Biochemist: The target is a DUF4398 domain-containing protein from Ectothiorhodosinus mongolicus: MTAPVQEMSNARQTIQAARDAGAKTHAPEMLEQAEQLLQQASQELEEGDYISARNSALKAKQEAIQARQNALQKKQNE

The starting binder is a nanobody, numbered sequentially along its chain: QVQLVETGGGLVQPGGSLRLSCTASGFTFSDKMMTWYRQAPGKQRELVAVIFSRSGKTNYTDSVRGRFTISRDNTKNMVYLQMNSLKPEDTAVYYCNVFLDDSWGQGTQVTVSS

Predicted complex (target, then binder):
Amino acid sequence: MTAPVQEMSNARQTIQAARDAGAKTHAPEMLEQAEQLLQQASQELEEGDYISARNSALKAKQEAIQARQNALQKKQNE
Amino acid sequence: QVQLVETGGGLVQPGGSLRLSCTASGFTFSDKMMTWYRQAPGKQRELVAVIFSRSGKTNYTDSVRGRFTISRDNTKNMVYLQMNSLKPEDTAVYYCNVFLDDSWGQGTQVTVSS
């Protein structure tokens, strides 16, 4: 099992896209959950638990996608 | 605060070589995984290489494996990317980065053209 550096990098980029869409204002709980999951992936990576780190990174990306979508929808309705 | 300065880019012919350097400050360098990313015009920034802090293990995206080598010098707070057998598709702005950190330098342009 190789370290999930690509998955974690993808999650970081998706979190940034959510921030750029206004998720800190419009979907703050989802954004915070995504950030916490990526931090968890980082801790799991340092422990050598690559399966858990990959899973946490994928969940972080999923939360960030949803946060971005919700933020874009709320900005559109303003 | 994290500060990163990339140097060493330039214009090179296909098959040529370049060595990129990154000077890092504002954090405990020896404790951090360091990375190189690149961004070609109209494309998203993509991961190129990673070097782990403790094990020194390296990881590369498939398109550069065997051609690029990431290394670090913890006494100088430097990270390097040796790029050999360069191809036109390697043309991009190259960025060093602390893995998962939000701070970016200006990058250094690499152009591979005949």
């Amino acid at each position: 099992m190789t370290a999930p550096v690509q998955e974690m990098s993808n999650a970081r980029q998706t979190i940034q896209a959510a921030r750029d869409a206004g998720a800190k204002t419009h979907a703050p709980e989802m954004l915070e959950q995504a950030e916490q999951l990526l931090q968890q992936a980082s801790q799991e990576l340092e422990e050598g638990d690559y399966i858990s780190a990959r899973n946490s990174a994928l969940k972080a990306k999923q939360e960030a996608i949803q946060a971005r979508q919700n933020a874009l929808q709320k900005k559109q309705n303003e | 605060q994290v500060q990163l300065v990339e140097t060493g880019g330039g214009l090179v012919q296909p098959g040529g070589s370049l060595r990129l350097s990154c000077t890092a400050s504002g954090f405990t360098f020896s404790d951090k995984m360091m990375t190189w990313y690149r961004q070609a015009p109209g494309k998203q920034r993509e991961l190129v290489a990673v070097i782990f802090s403790r094990s020194g293990k390296t990881n590369y995206t498939d398109s550069v494996r065997g051609r690029f080598t990431i290394s670090r010098d913890n006494t100088k707070n430097m990270v390097y990317l040796q790029m050999n057998s360069l191809k036109p598709e390697d043309t991009a702005v190259y960025y060093c980065n602390v893995f998962l950190d939000d701070s970016w330098g200006q990058g250094t342009q690499v152009t591979v053209s005949s």

Where do they meet?

Structural biologist: On a largely helical surface. Target A3, V5, M8, L38 and L45 offer nonpolar contacts, while target S9, R12 and Q13 make hydrogen bonds. Every structure and outcome here comes from prediction, not laboratory measurement.

Biochemist: Binder V50, in CDR2, rests against target V5. What is the predicted effect of V50W on binding?

Structural biologist: Neutral. Tryptophan still meets target V5, while neighboring binder contacts rearrange. The extra bulk seems to buy nothing, so we keep valine.

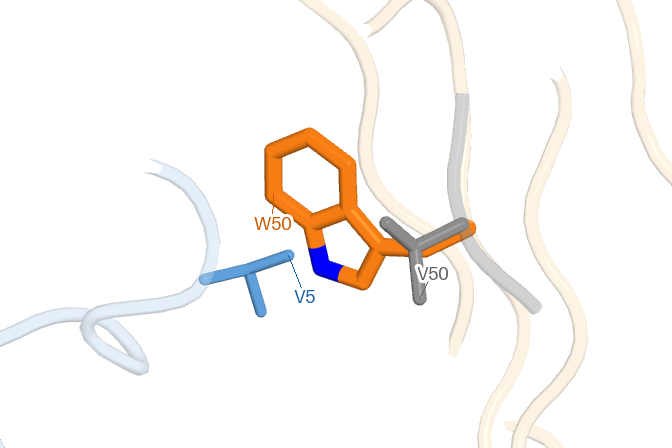
V50W beside target V5, with the old side chain gray, the new one orange and target residues blue. Here and below, any dashes link polar atoms that lie close in one sampled model; only those that persist from model to model count as bonds in the text.

Biochemist: Binder L100, in CDR3, packs against target M8, R12 and L38. Is L100R expected to make the binder engage more strongly?

Structural biologist: No, far less strongly, and the binder has no reliable placement. Arginine probably suits neither the nonpolar patch nor the positive charge of target R12.

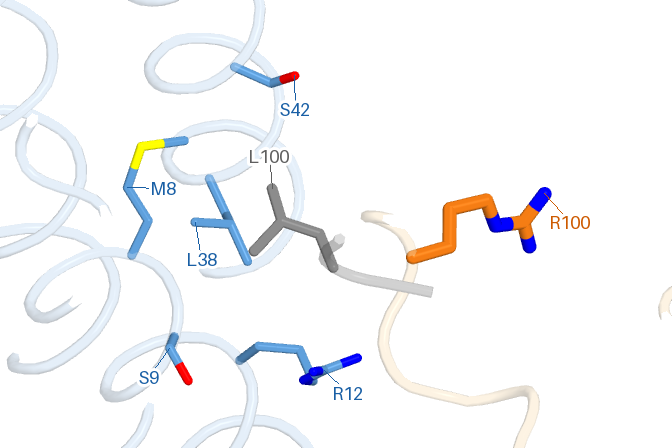
L100R overlaid on the earlier pose, with target M8, R12 and L38.

Biochemist: Binder F52, in CDR2, contacts target A3, V5 and L45, and binder D102, in CDR3, grazes target R12 and Q16. By your estimate, do F52R, L100R and D102E together strengthen, weaken or preserve binding?

Structural biologist: They weaken it greatly, by this estimate, again leaving the pose uncertain. L100R does that alone, so we cannot judge the other mutations.

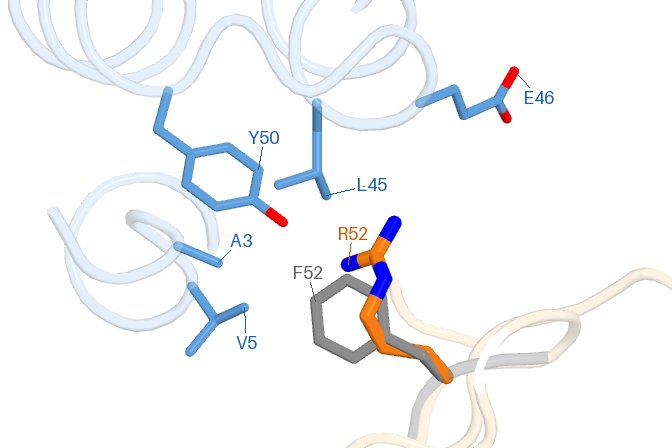
F52R overlaid on the earlier pose, with target A3, V5 and L45.

Biochemist: Binder N59, in CDR2, touches target V5. Is N59M predicted to strengthen or weaken binding?

Structural biologist: To strengthen it. Methionine reaches target A3 as well as V5, and its flexible, nonpolar chain probably suits them better than an amide. This becomes the best design so far.

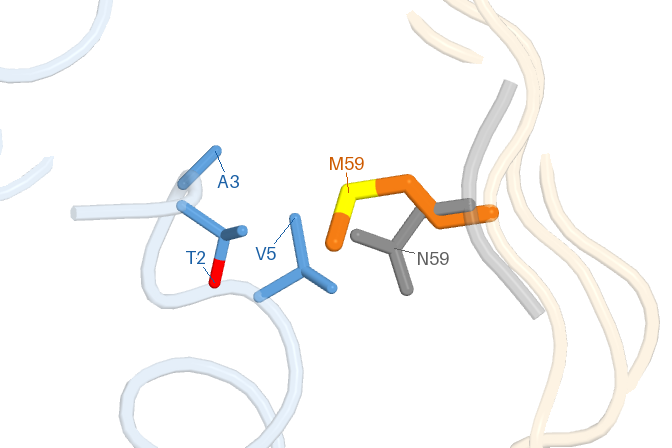
N59M with target T2, A3 and V5.

Biochemist: Binder D101, in CDR3, has a backbone hydrogen bond with target R12. Would you label D101G a predicted gain, loss or neutral?

Structural biologist: A loss. Glycine holds no steady contact, and binder Y37 and N97 also lose their hydrogen bonds to target R12. Even a backbone contact can depend on the side chain, perhaps because glycine loosens the loop.

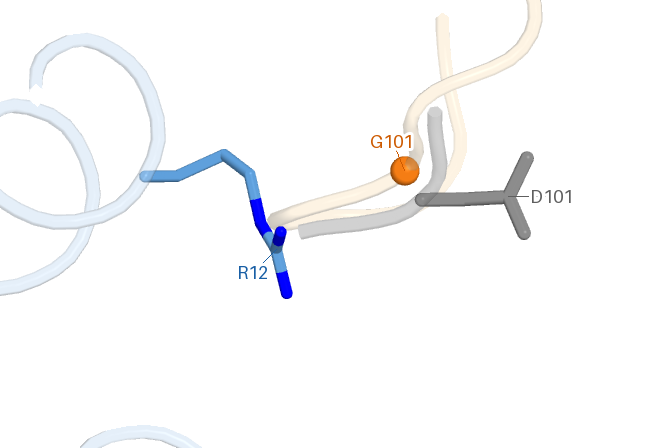
D101G with target R12.

Biochemist: In CDR1, binder D31 has no stable contact and M33 lies against target L45. Binder F52 now only brushes target A3 and V5. What do D31N, M33I and F52V do to the modelled strength of the complex?

Structural biologist: Nothing notable. Binder I33 and V52 both meet target L45, and binder S53 and R54 gain hydrogen bonds to target E46, but binder L47 loses target Q6. The changes may offset one another, and we keep none.

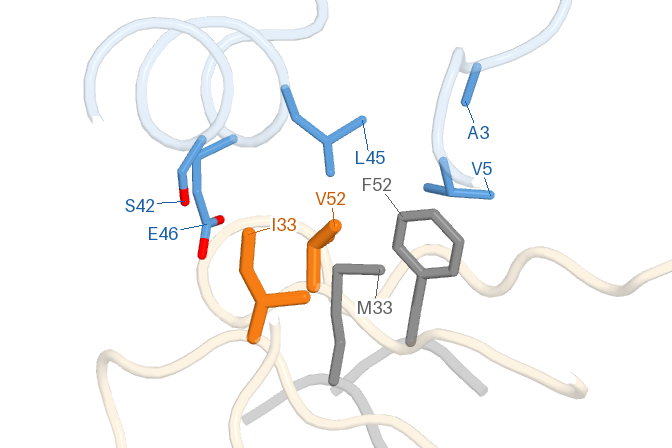
M33I and F52V with target V5, S42, L45 and E46.

Biochemist: And the predicted effect of F52V alone, replacing that lightly engaged ring?

Structural biologist: Negative. Valine only skims target E46, although binder M33 and S53 gain contacts with it. Valine may be too short here unless other mutations compensate.

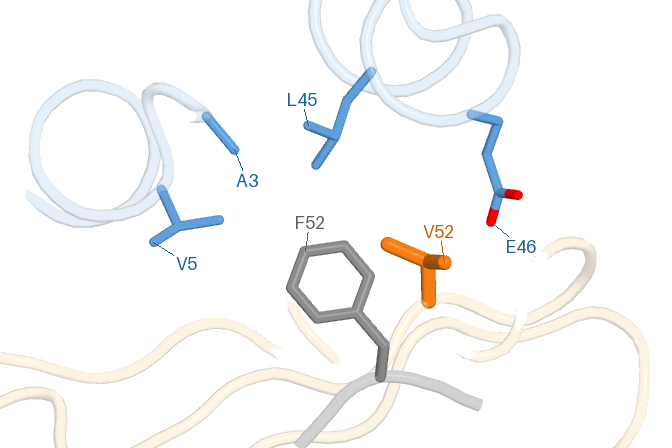
F52V with target A3, V5, L45 and E46.

Biochemist: In CDR3, binder N97 hydrogen-bonds to target R12, F99 packs against target V5 and M8, and D102 now forms a salt bridge with target R19. Should N97R, F99Y and D102T give stronger predicted binding?

Structural biologist: No, much weaker, with no dependable pose. Charge repulsion at target R12, a hydroxyl in a nonpolar patch and removal of the salt bridge are all plausible causes, but none is isolated.

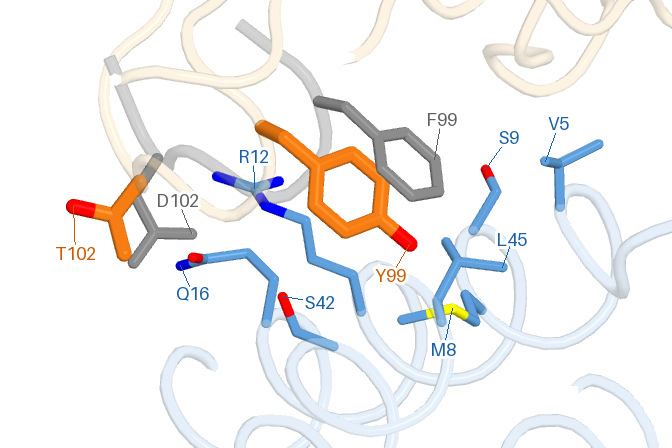
F99Y and D102T with target V5, M8, R12 and Q16.

Biochemist: Binder M34, in CDR1, makes no lasting contact with the target. What is your estimate for M34I?

Structural biologist: Weaker binding, by this estimate. Isoleucine makes no steady contact either, yet the pose shifts. Despite some new contacts, binder M33 loses target L45, and binder Y37 loses its hydrogen bonds to target S9 and R12. Position 34 usually faces the nanobody's core, so the effect is probably indirect.

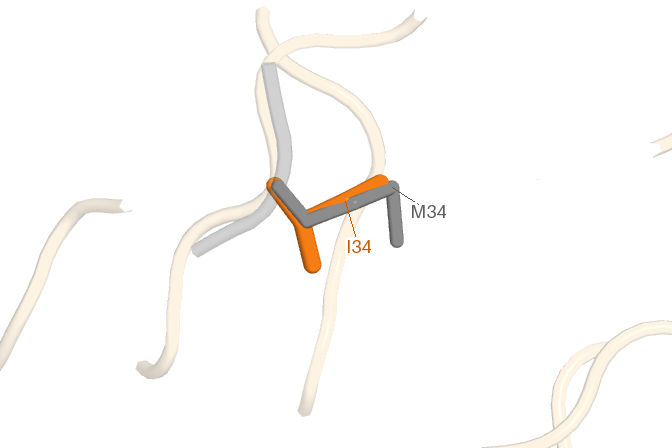
M34I, with the old binder overlaid on the new pose and no target residue near enough to draw.

Biochemist: Binder K57, in CDR2, just reaches target A3, while binder F99 and D102 hold the contacts we described. Are K57D, F99Y and D102S predicted to strengthen or weaken binding?

Structural biologist: To weaken it severely, with no convincing pose. Both variants that pair F99Y with a small polar residue at 102 fare badly, but we cannot apportion the blame.

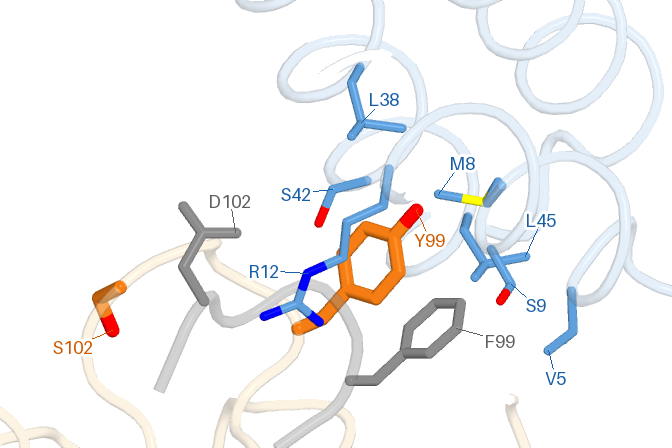
F99Y and D102S with target V5, M8, R12 and L38.

Biochemist: N97Y replaces the binder asparagine that hydrogen-bonds to target R12. Predicted gain, loss or neutral?

Structural biologist: A large loss, and the binder's position becomes uncertain. The ring may simply be too bulky beside target R12.

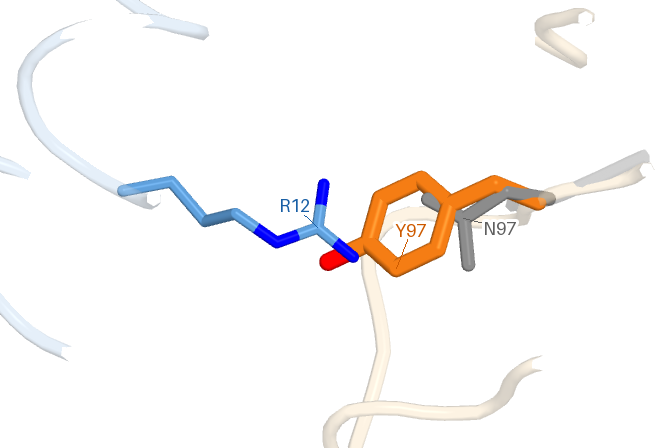
N97Y overlaid on the earlier pose, with target R12.

Biochemist: Binder V50 contacts target V5, F52 grazes target A3 and V5, and N97 bonds to target R12. What do V50M, F52L and N97L do to the complex's predicted strength?

Structural biologist: They strengthen it greatly, making this the best design so far. The pose shifts: binder L52 packs against target L45 and E46, binder M33 reaches target S42, and binder S53 gains a backbone hydrogen bond to target E46. Binder M50 and L97 touch the target only lightly, and the hydrogen bonds from binder positions 37 and 97 to target R12 disappear. A better overall fit may outweigh them, though no single mutation can take the credit.

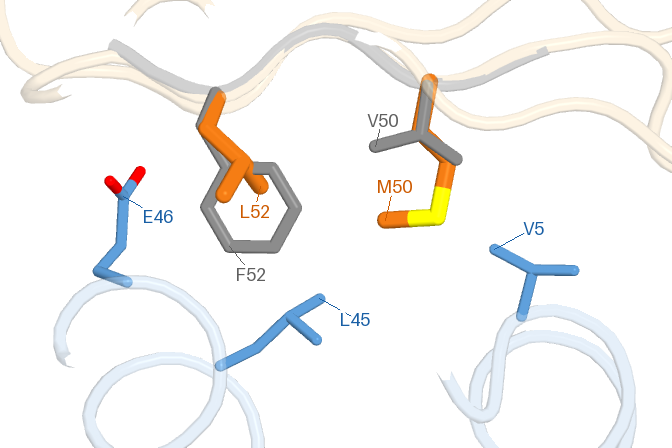
F52L and V50M with target V5, L45 and E46, the old binder overlaid on the new pose.

Biochemist: Binder M59 now nestles among target A3, V5, L45 and Y50. What is the predicted effect of M59Q?

Structural biologist: Negative. Glutamine keeps target A3 and V5 but loses L45 and Y50. Its length resembles methionine's, so the polar amide is the likely problem, echoing the original asparagine.

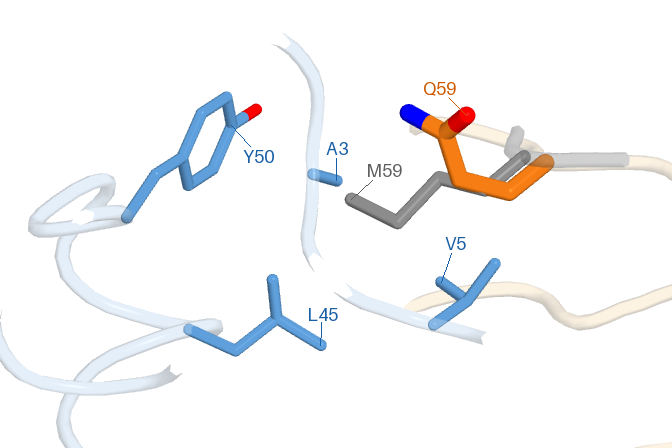
M59Q with target A3, V5, L45 and Y50.

Biochemist: Binder D102 has its salt bridge with target R19. Is D102W expected to make the binder engage more strongly?

Structural biologist: Yes, more strongly. Tryptophan spreads across target R12, I15, Q16, R19, E35 and L38, and binder W104 gains a hydrogen bond to target Q16. Long polar side chains have nonpolar stems, and covering those and the aliphatic residues probably repays the lost salt bridge. This is now the best design so far.

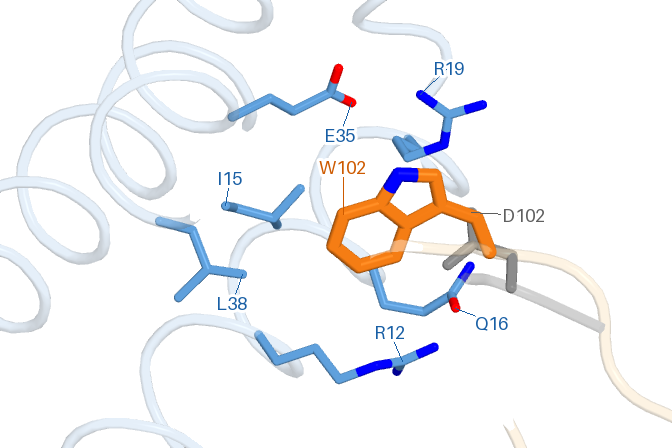
D102W with target R12, I15, Q16, R19, E35 and L38.

Biochemist: Back to binder M59, against target A3, V5, L45 and Y50. Do you estimate that M59Y strengthens, weakens or preserves binding?

Structural biologist: It preserves it, by this estimate. Tyrosine packs against the first three and hydrogen-bonds to target Y50. A polar tip seems acceptable when a nonpolar ring covers the patch. Methionine stays.

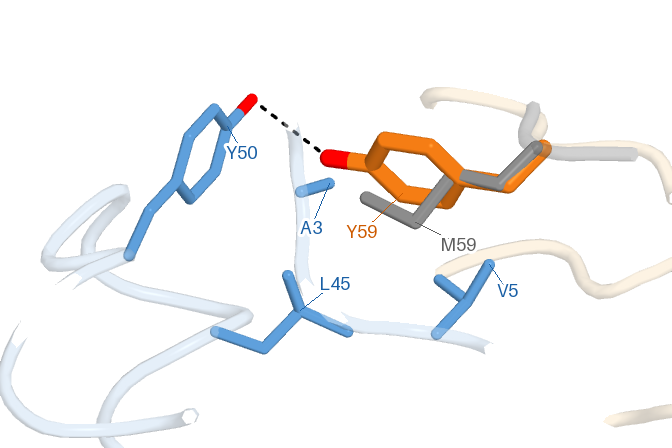
M59Y with target A3, V5, L45 and Y50.

Biochemist: Binder L97 makes only glancing contact with target R12. Is L97K predicted to strengthen or weaken binding?

Structural biologist: To weaken it sharply. Lysine packs against target R12, bringing two positive charges close together. Repulsion probably outweighs the added contact.

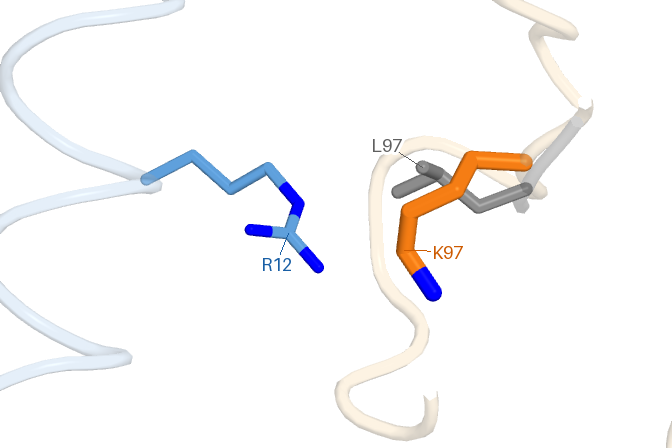
L97K with target R12.

Biochemist: Binder M33 lies against target S42, L45 and E46, L52 against the latter two, and L97 beside target R12. How would you label the prediction for M33L, L52F and L97N?

Structural biologist: A large loss. Binder L33 only brushes target S42, while F52 keeps leucine's partners. Binder N97 and Y37 regain hydrogen bonds to target R12, but those from binder Y37 to target S9 and binder S53's backbone to target E46 vanish. Poorer packing at 33 may contribute, and restoring the bonds to target R12 is evidently not enough.

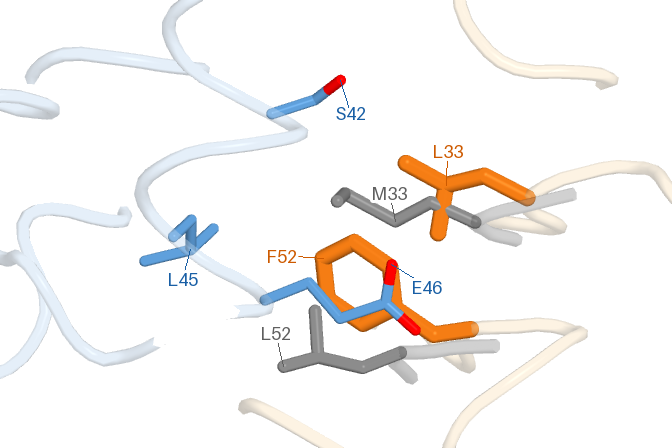
L52F and M33L with target S42, L45 and E46.

Biochemist: Binder L52 meets target L45 and E46, D101's backbone bonds to target R12, and W102 covers the patch around target I15. What do L52F, D101S and W102D do to the modelled complex?

Structural biologist: They weaken it greatly. Binder F52 retains its partners, but S101 has no steady contact and D102 merely grazes target Q16. Losing the CDR3 contacts is the likely cause, consistent with the single mutations at 101 and 102.

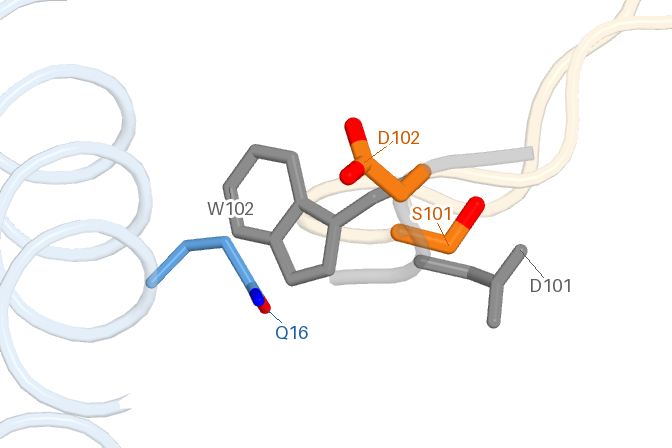
W102D and D101S with target Q16, the old binder overlaid on the new pose.

Biochemist: Which design comes out best overall?

Structural biologist: The one carrying V50M, F52L, N59M, N97L and D102W. It is predicted to bind far better than the start, with a confidently modelled interface: QVQLVETGGGLVQPGGSLRLSCTASGFTFSDKMMTWYRQAPGKQRELVAMILSRSGKTMYTDSVRGRFTISRDNTKNMVYLQMNSLKPEDTAVYYCLVFLDWSWGQGTQVTVSS

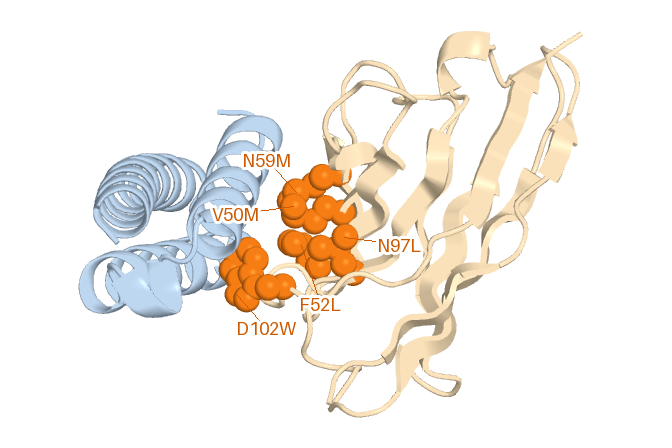
The final complex, target pale blue and binder pale orange, with side chains that differ from the start as orange spheres.

Biochemist: So what does this target want from a binder?

Structural biologist: The predictions favor broad nonpolar packing, edged by hydrogen bonds. Binder position 59 suits methionine or tyrosine against target A3, V5, L45 and Y50. Binder M33 and L52 cover target L45 and E46, though the support for M50, L52 and L97 comes only as a set. In CDR3, binder F99 and L100 cover the area around target L38, D101 maintains a backbone bond to target R12, and tryptophan at 102 spans the surface around target I15. Binder Y37, S53, R54 and W104 add hydrogen bonds to target S9, E46 and Q16.

The predictions argue against positive charge at binder 97 or 100, near target R12, and against tyrosine at 97, amides at 59, glycine at 101, a lone change to valine at 52, and isoleucine at 34.